A methionine in a loop of the target, a DUF1844 domain-containing protein from candidate division Zixibacteria, stood out at the binding site. The starting binder surrounded its flexible, greasy side chain with residues from its second helix and the following loop.

Target sequence: MAKSDEKNDDSPKNESGLLFTQLVLSFQAAAWQQMGKVPSMITGKVERNLEMAKHSIDMLGMLEEKTAGNLAESEAKYLKHALFELRMNYLEEAKKGPEKKDEAPTASAESNDAPPGEPNQP

Starting binder: SRSEAMRYVFRKQLEVAAQLGPEGRRRQYEQIRRRYEAYGTPEAREALRVLEEIYREVEREAAQ

Predicted complex (target, then binder):
């Protein structure tokens, strides 16, 4: 329901896409914090809670489902990409166990970065 | 890595906020800064450092 004026106030009236992106970003940030990649804004420490990370990611999946057919192309692509990255990182973190134990080898590869190189390369 | 994740999240937060209003980027920066400043942990200090770097980068890009 857009009833804004057409004047150039804060934003033109077509800012609902920006608000949508901001909402998606809020869950992305929560998931990254809950996977231990960004310090918690509540405690100032890096804390890991994969159950809550999964919940945050599932909320985004629900959002994608409920908004299907109703998003601009850029919005749909952004949300799809965000879910893909978060799910991949969630799986990597889940393979490491409750707490990123260091025995997680690089082959880990499960680590989120190294391509092959890890056995004897990076 | 944590640095890469922090940079990505902070940059997106600042970019989206800038599109919501003329002072949005600065307000968002200050809100994030205040949250981490309150804690005094090493992790929060690192987040502040990354936030400062990203804020300067985004401001510079917007000026060009």
């Amino acid at each position: 329901m857009a009833k804004s004026d057409e004047k150039n106030d804060d934003s033109p009236k077509n800012e609902s896409g920006l608000l949508f992106t901001q909402l998606v970003l809020s869950f992305q940030a929560a998931a990254w914090q809950q996977m231990g990649k960004v310090p918690s804004m509540i405690t100032g420490k890096v804390e890991r809670n994969l159950e809550m990370a999964k919940h945050s990611i599932d909320m985004l999946g629900m959002l994608e489902e409920k908004t299907a057919g109703n998003l601009a192309e850029s919005e749909a692509k952004y949300l799809k990409h965000a879910l893909f990255e978060l799910r991949m990182n969630y799986l990597e973190e889940a393979k490491k166990g409750p707490e990123k134990k260091d025995e997680a080898p690089t082959a880990s590869a499960e680590s989120n970065d190294a391509p092959p190189g890890e056995p004897n390369q990076p | 890595s944590r640095s890469e994740a922090m940079r990505y999240v902070f940059r997106k937060q600042l970019e989206v906020a800038a599109q919501l209003g003329p002072e949005g980027r600065r307000r968002q920066y200050e809100q994030i800064r205040r949250r981490y400043e309150a804690y005094g942990t090493p992790e929060a200090r690192e987040a502040l450092r990354v936030l400062e770097e990203i804020y300067r980068e985004v401001e510079r890009e917007a000026a060009q």

That methionine was the target's Met41, and the binder's first helix lay across a neighbouring helical surface. Each design changed the template, the best binder so far. All structures and effects on binding described here came from computer prediction, not from experiment.

## Design 1: R35H

R35H was predicted to diminish binding. The binder's Arg35, in the second helix, had rested against the target's Met41, but the histidine variant could not be placed reliably. A short ring may substitute poorly for arginine's long, flexible stem.

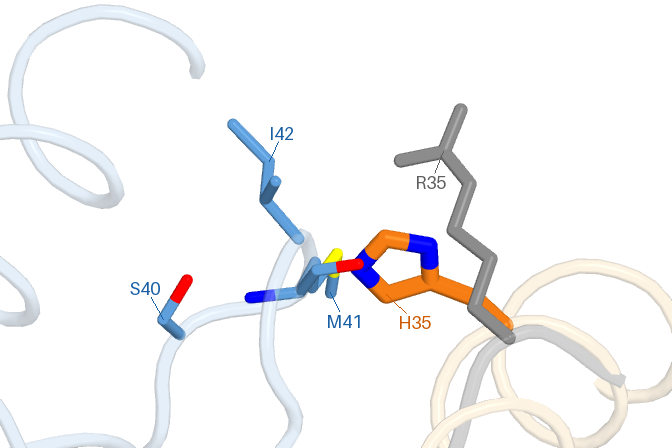
R35H laid onto the template's pose, with the old side chain gray, the new one orange and the target's Ser40, Met41 and Ile42 blue. The close-ups each come from a single predicted structure, whose polar contacts are dashed; some don't hold up in repeat predictions, and the text doesn't count them.

## Design 2: A47M

With A47M, the binder was predicted to bind worse. Its Ala47, in the third helix, had set a methyl group against the target's Pro39. Methionine left the binding arrangement uncertain, suggesting little room beside the proline ring.

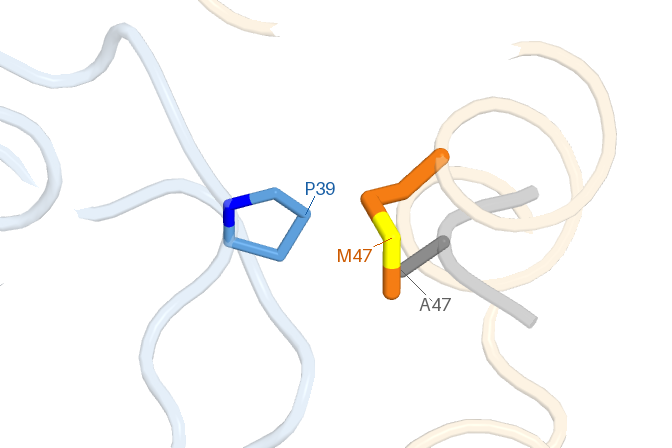
A47M beside the target's Pro39.

## Design 3: R35L

R35L was predicted to diminish binding sharply. Leucine might seem a natural partner for the target's Met41, yet no dependable complex emerged. Hydrophobicity alone apparently could not replace arginine's reach and charged tip.

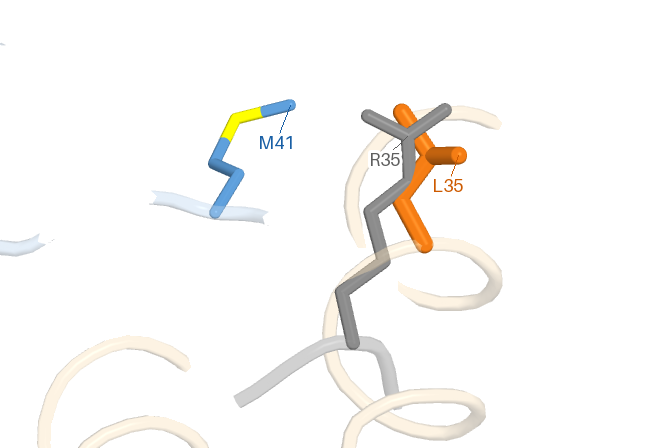
R35L beside the target's Met41.

## Design 4: A47R

The A47R design was predicted to bind far worse. Alanine's fit against the target's Pro39 gave way to an unresolved pose. Arginine probably crowded the site as methionine had, while also bringing charge to a nonpolar contact.

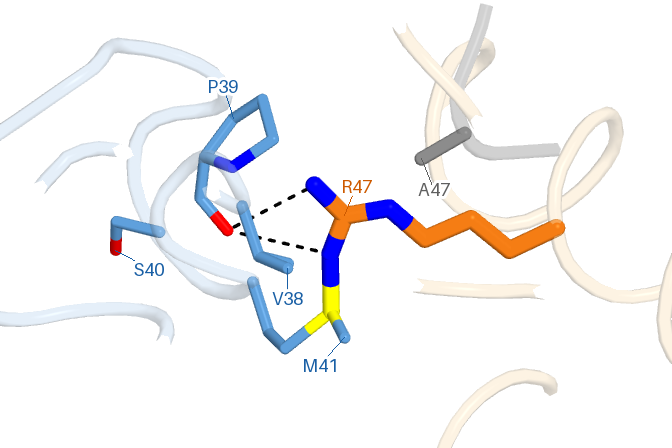
A47R with the target's Val38, Pro39, Ser40 and Met41.

## Design 5: Q19E

Q19E left predicted binding about the same. In the binder's first helix, Gln19 had leaned on the target's Leu18, which glutamate only grazed. The binder's Lys12 also lost touch with the target's Tyr78. Neither contact seemed essential, and the starting binder remained the template.

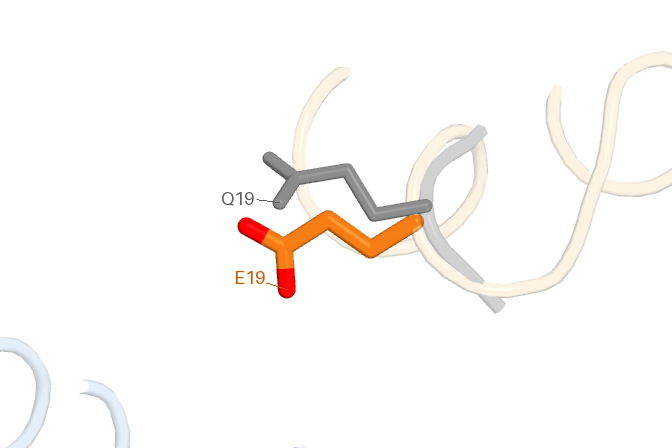
Q19E, with the old binder laid onto the new pose and no target residue close enough to draw.

## Design 6: Y36M

Predicted binding diminished with Y36M. The binder's Tyr36, in the second helix, had hydrogen-bonded to the backbone of the target's Pro39 and pressed against Pro39 and Met41. Methionine, lacking both ring and hydroxyl, kept only the Met41 contact, and the binder's Arg2 parted from the target's Val46. Tyrosine's combination of packing and hydrogen bonding probably mattered.

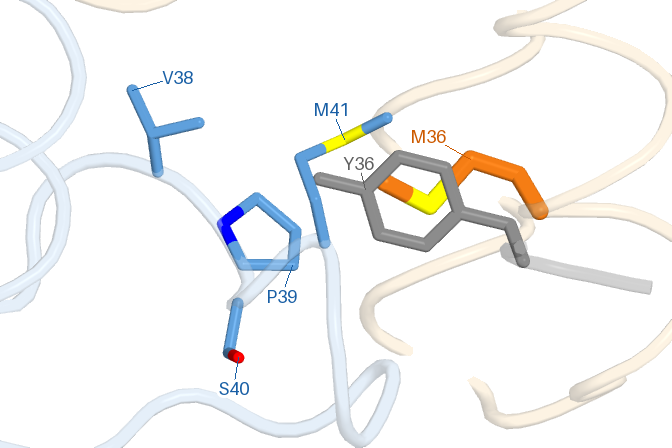
Y36M with the target's Val38, Pro39, Ser40 and Met41.

## Design 7: E43Q

E43Q made no real difference to predicted binding and was not kept. The binder's Glu43, in the third helix, had touched the target's Pro39, Lys45 and Val46. Glutamine, similar in shape but neutral, lost only Lys45, implying that a negative charge near this lysine contributed little.

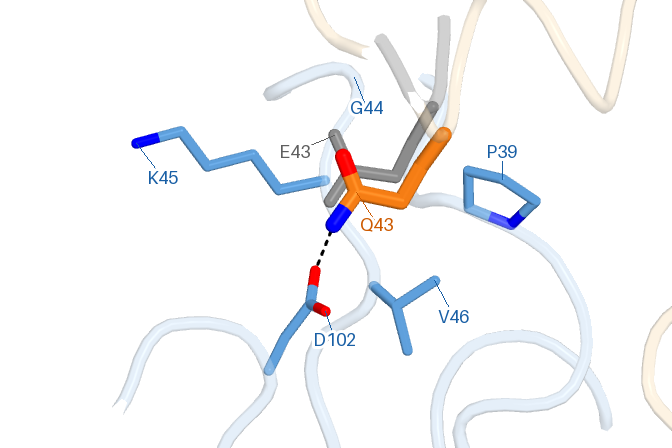
E43Q with the target's Pro39, Gly44, Lys45 and Val46.

## Design 8: L20A

L20A was predicted to boost binding, and this design became the template. Leu20, in the binder's first helix, had lain against the target's Leu18. Alanine scarcely reached that residue, and the binder's Gln19 drew away from it too. Lost contacts did not explain the gain, though a smaller side chain may have let the helix settle more comfortably.

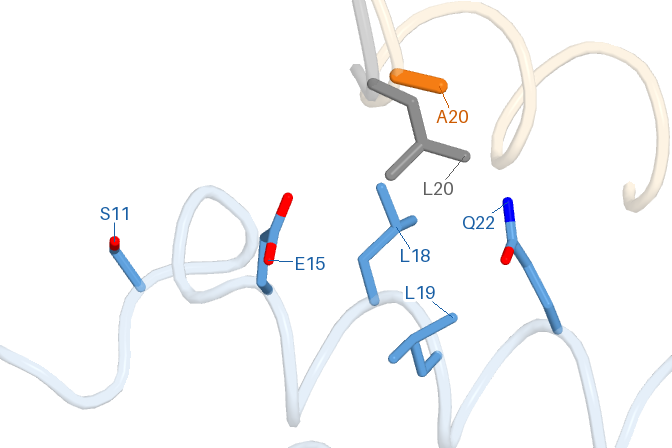
L20A with the target's Glu15, Leu18, Leu19 and Gln22.

## Design 9: Q13I

The binder carrying Q13I was predicted to bind worse. Both its original Gln13 and the isoleucine met the target's Leu25, so contacts offered no explanation. Isoleucine branches close to the backbone and may have suited the first helix less well.

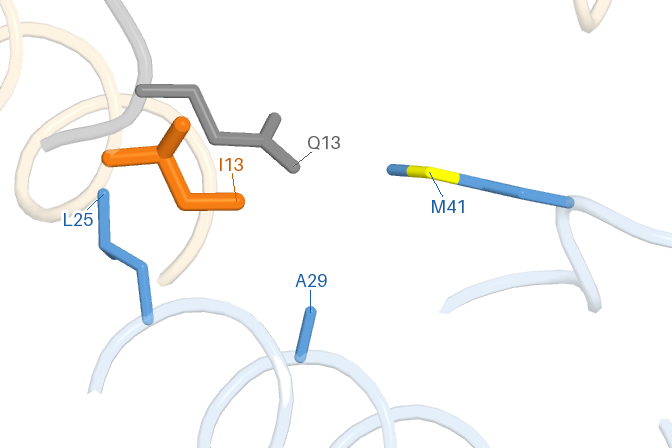
Q13I with the target's Leu25, Ala29 and Met41.

## Design 10: V9R

V9R was predicted to diminish binding severely. Val9, in the binder's first helix, had nestled against the target's Ala29 and Trp32, whereas the arginine variant found no trustworthy position. This nonpolar patch probably could not accommodate a long, charged side chain.

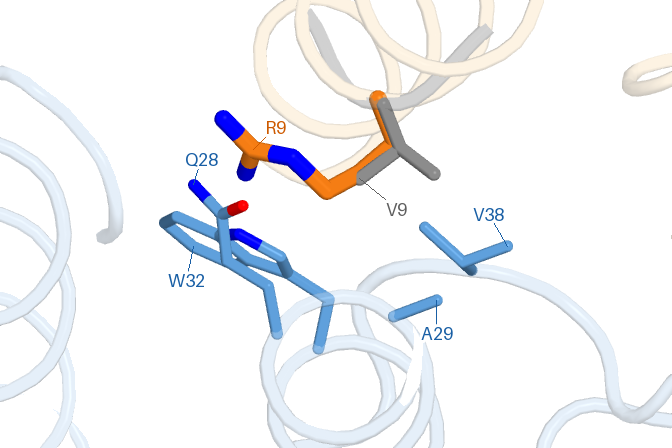
V9R laid onto the template's pose, with the target's Gln28, Ala29, Trp32 and Val38.

## Design 11: A44L

With A44L, predicted binding was much worse. Ala44, in the binder's third helix, had only brushed the target's Gly44, yet leucine left the complex poorly defined. A faint contact need not mean spare room, since glycine lets a partner approach very near its backbone.

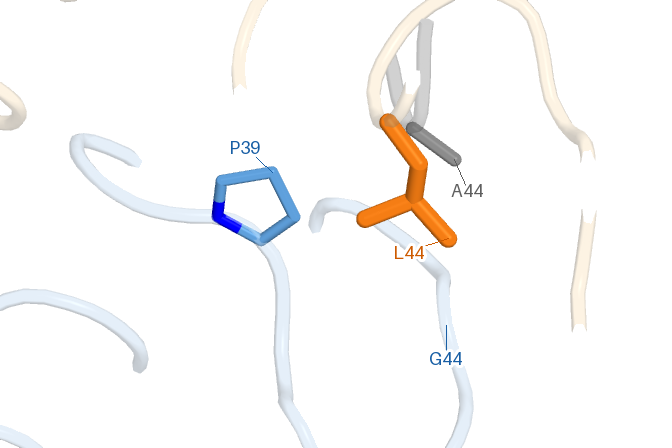
A44L with the target's Pro39 and Gly44.

## Design 12: A44F

A44F was also predicted to diminish binding greatly. Replacing alanine's light touch on the target's Gly44 with a rigid aromatic ring yielded no reliable arrangement. Together with leucine, this pointed to a size limit.

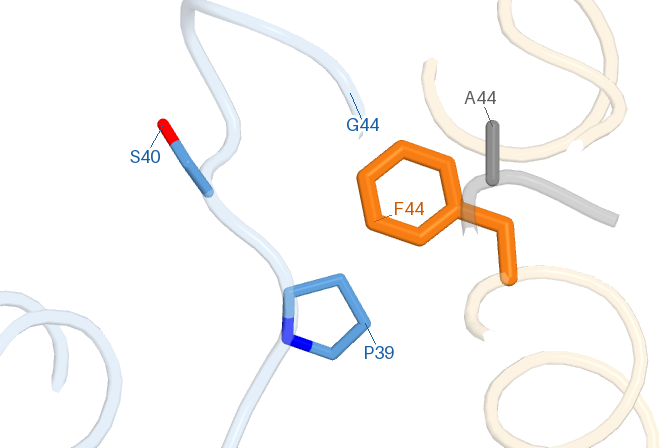
A44F with the target's Pro39, Ser40 and Gly44.

## Design 13: E4H

Predicted binding was essentially unchanged by E4H, which was not retained. Glu4, early in the binder's first helix, had no consistent partner on the target. Histidine merely skimmed Ala114 in the target's tail, consistent with a position outside the main interface.

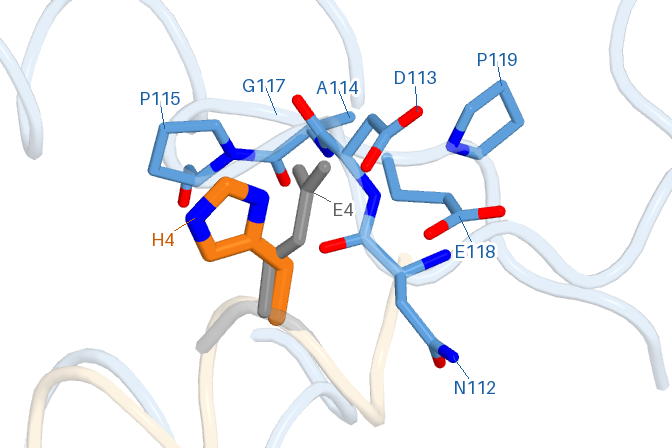
E4H near the target's Asp113, Ala114 and Pro115.

## Design 14: Y36D

The Y36D design was predicted to bind far worse and could not be positioned with confidence. Aspartate was probably too short to reproduce tyrosine's hydrogen bond to the target's Pro39 backbone. Unlike methionine, it also offered the target's Met41 charge in place of nonpolar surface.

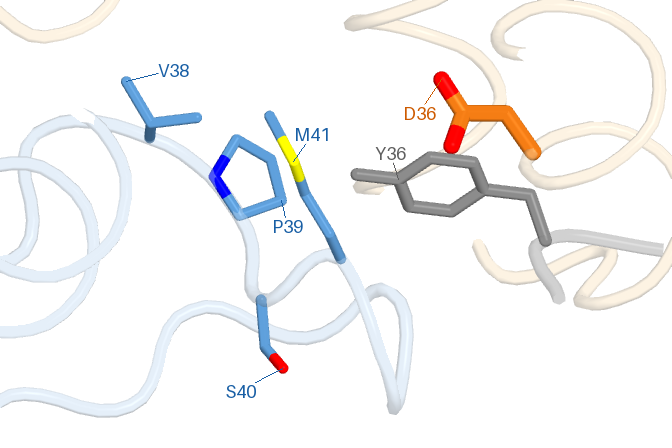
Y36D with the target's Val38, Pro39, Ser40 and Met41.

## Design 15: A20F

A20F was predicted to diminish binding. Phenylalanine pressed on the target's Leu18, which alanine had hardly reached, and the binder's Gln19 regained its contact there. As with leucine, more contact accompanied a poorer prediction, suggesting that bulk at this position carried a cost.

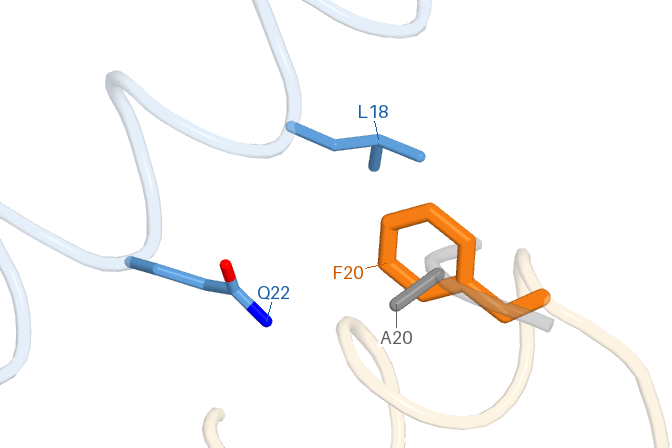
A20F with the target's Leu18 and Gln22.

## Design 16: K12E

K12E had little effect on predicted binding, so the template stood. Lysine and glutamate at this position in the binder's first helix both lay against the target's Leu25 and Tyr78. Tolerance of the charge reversal suggested that their hydrocarbon stems did the work.

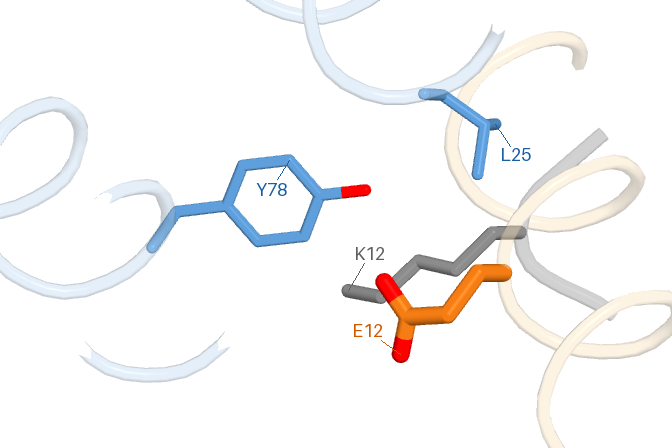
K12E with the target's Leu25 and Tyr78.

## Design 17: R35E

Binding was predicted to be worse with R35E. Glutamate preserved arginine's contact with the target's Met41, and the binder's Glu43 picked up the target's Lys45, so contacts did not account for the decline. Arginine had outperformed histidine, leucine and glutamate, perhaps through its length, its positive charge or both.

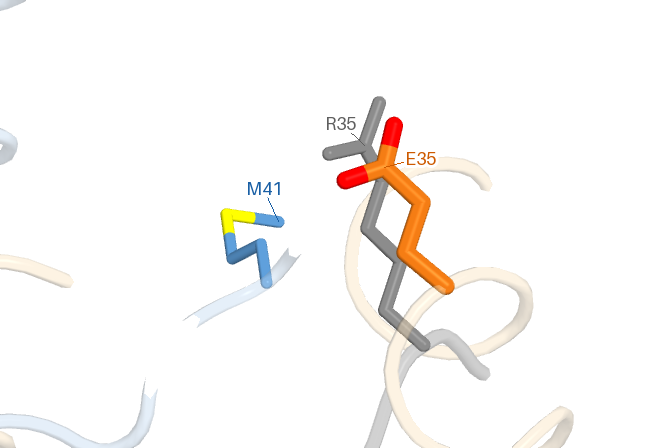
R35E beside the target's Met41.

## Design 18: Y39N

Y39N was predicted to boost binding greatly and was carried forward. Tyr39, in the binder's loop after the second helix, had hydrogen-bonded to the backbone of the target's Met41 and Ile42 and spread across Met41 to Gly44. Asparagine kept the Met41 hydrogen bond and the packing against Thr43 and Gly44, giving up the rest. The smaller footprint did not itself explain the gain, but asparagine suits turns and may have let the two loops meet with less strain.

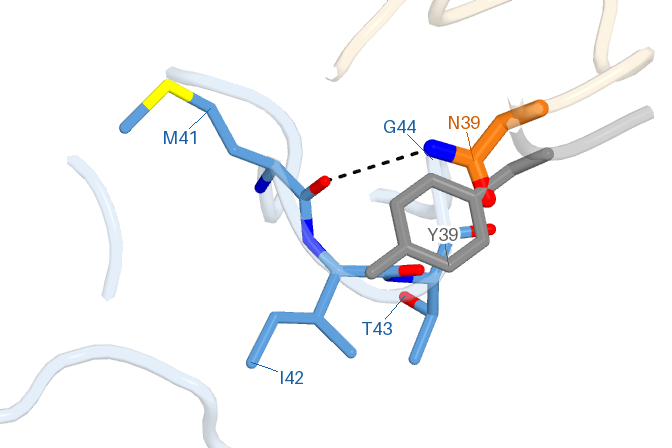
Y39N with the target's Met41, Ile42, Thr43 and Gly44.

## What the target wants

The best design combined L20A and Y39N. It had a confidently modelled interface and was predicted to bind far better than the starting binder.

Final binder: SRSEAMRYVFRKQLEVAAQAGPEGRRRQYEQIRRRYEANGTPEAREALRVLEEIYREVEREAAQ

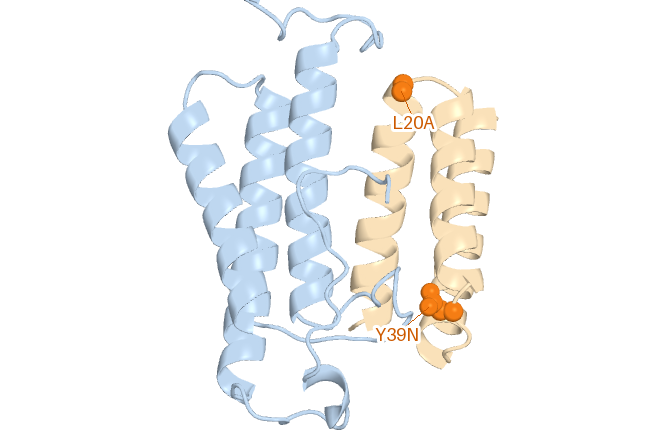
The final complex, with the target pale blue, the binder pale orange and the side chains changed by L20A and Y39N as orange spheres.

At the target's Pro39 to Gly44 loop, the predictions favored backbone hydrogen bonds supported by close packing. The binder's Tyr36 bonded to Pro39, its Asn39 to Met41 and its Thr41 to Gly44, while its Ile32, Arg35 and Tyr36 enclosed Met41. The preferred side chains were a long, positive one at binder position 35, tyrosine at 36, a compact amide at 39, and alanine at 44 and 47.

Along the target's helical surface, the predictions favored compact, nonpolar valine at binder position 9, facing Ala29 and Trp32, glutamine over isoleucine at 13, facing Leu25, and alanine at 20, near Leu18. The binder's Tyr8 also hydrogen-bonded to the target's Gln28 in the final model, although its importance went untested. Charge mattered little at binder positions 4, 12, 19 and 43.

The predictions argued against added bulk at binder positions 20, 44 and 47, a long charged residue at 9, and loss of Arg35 or Tyr36. They favored a snug fit around the target's loop over the largest possible contact surface.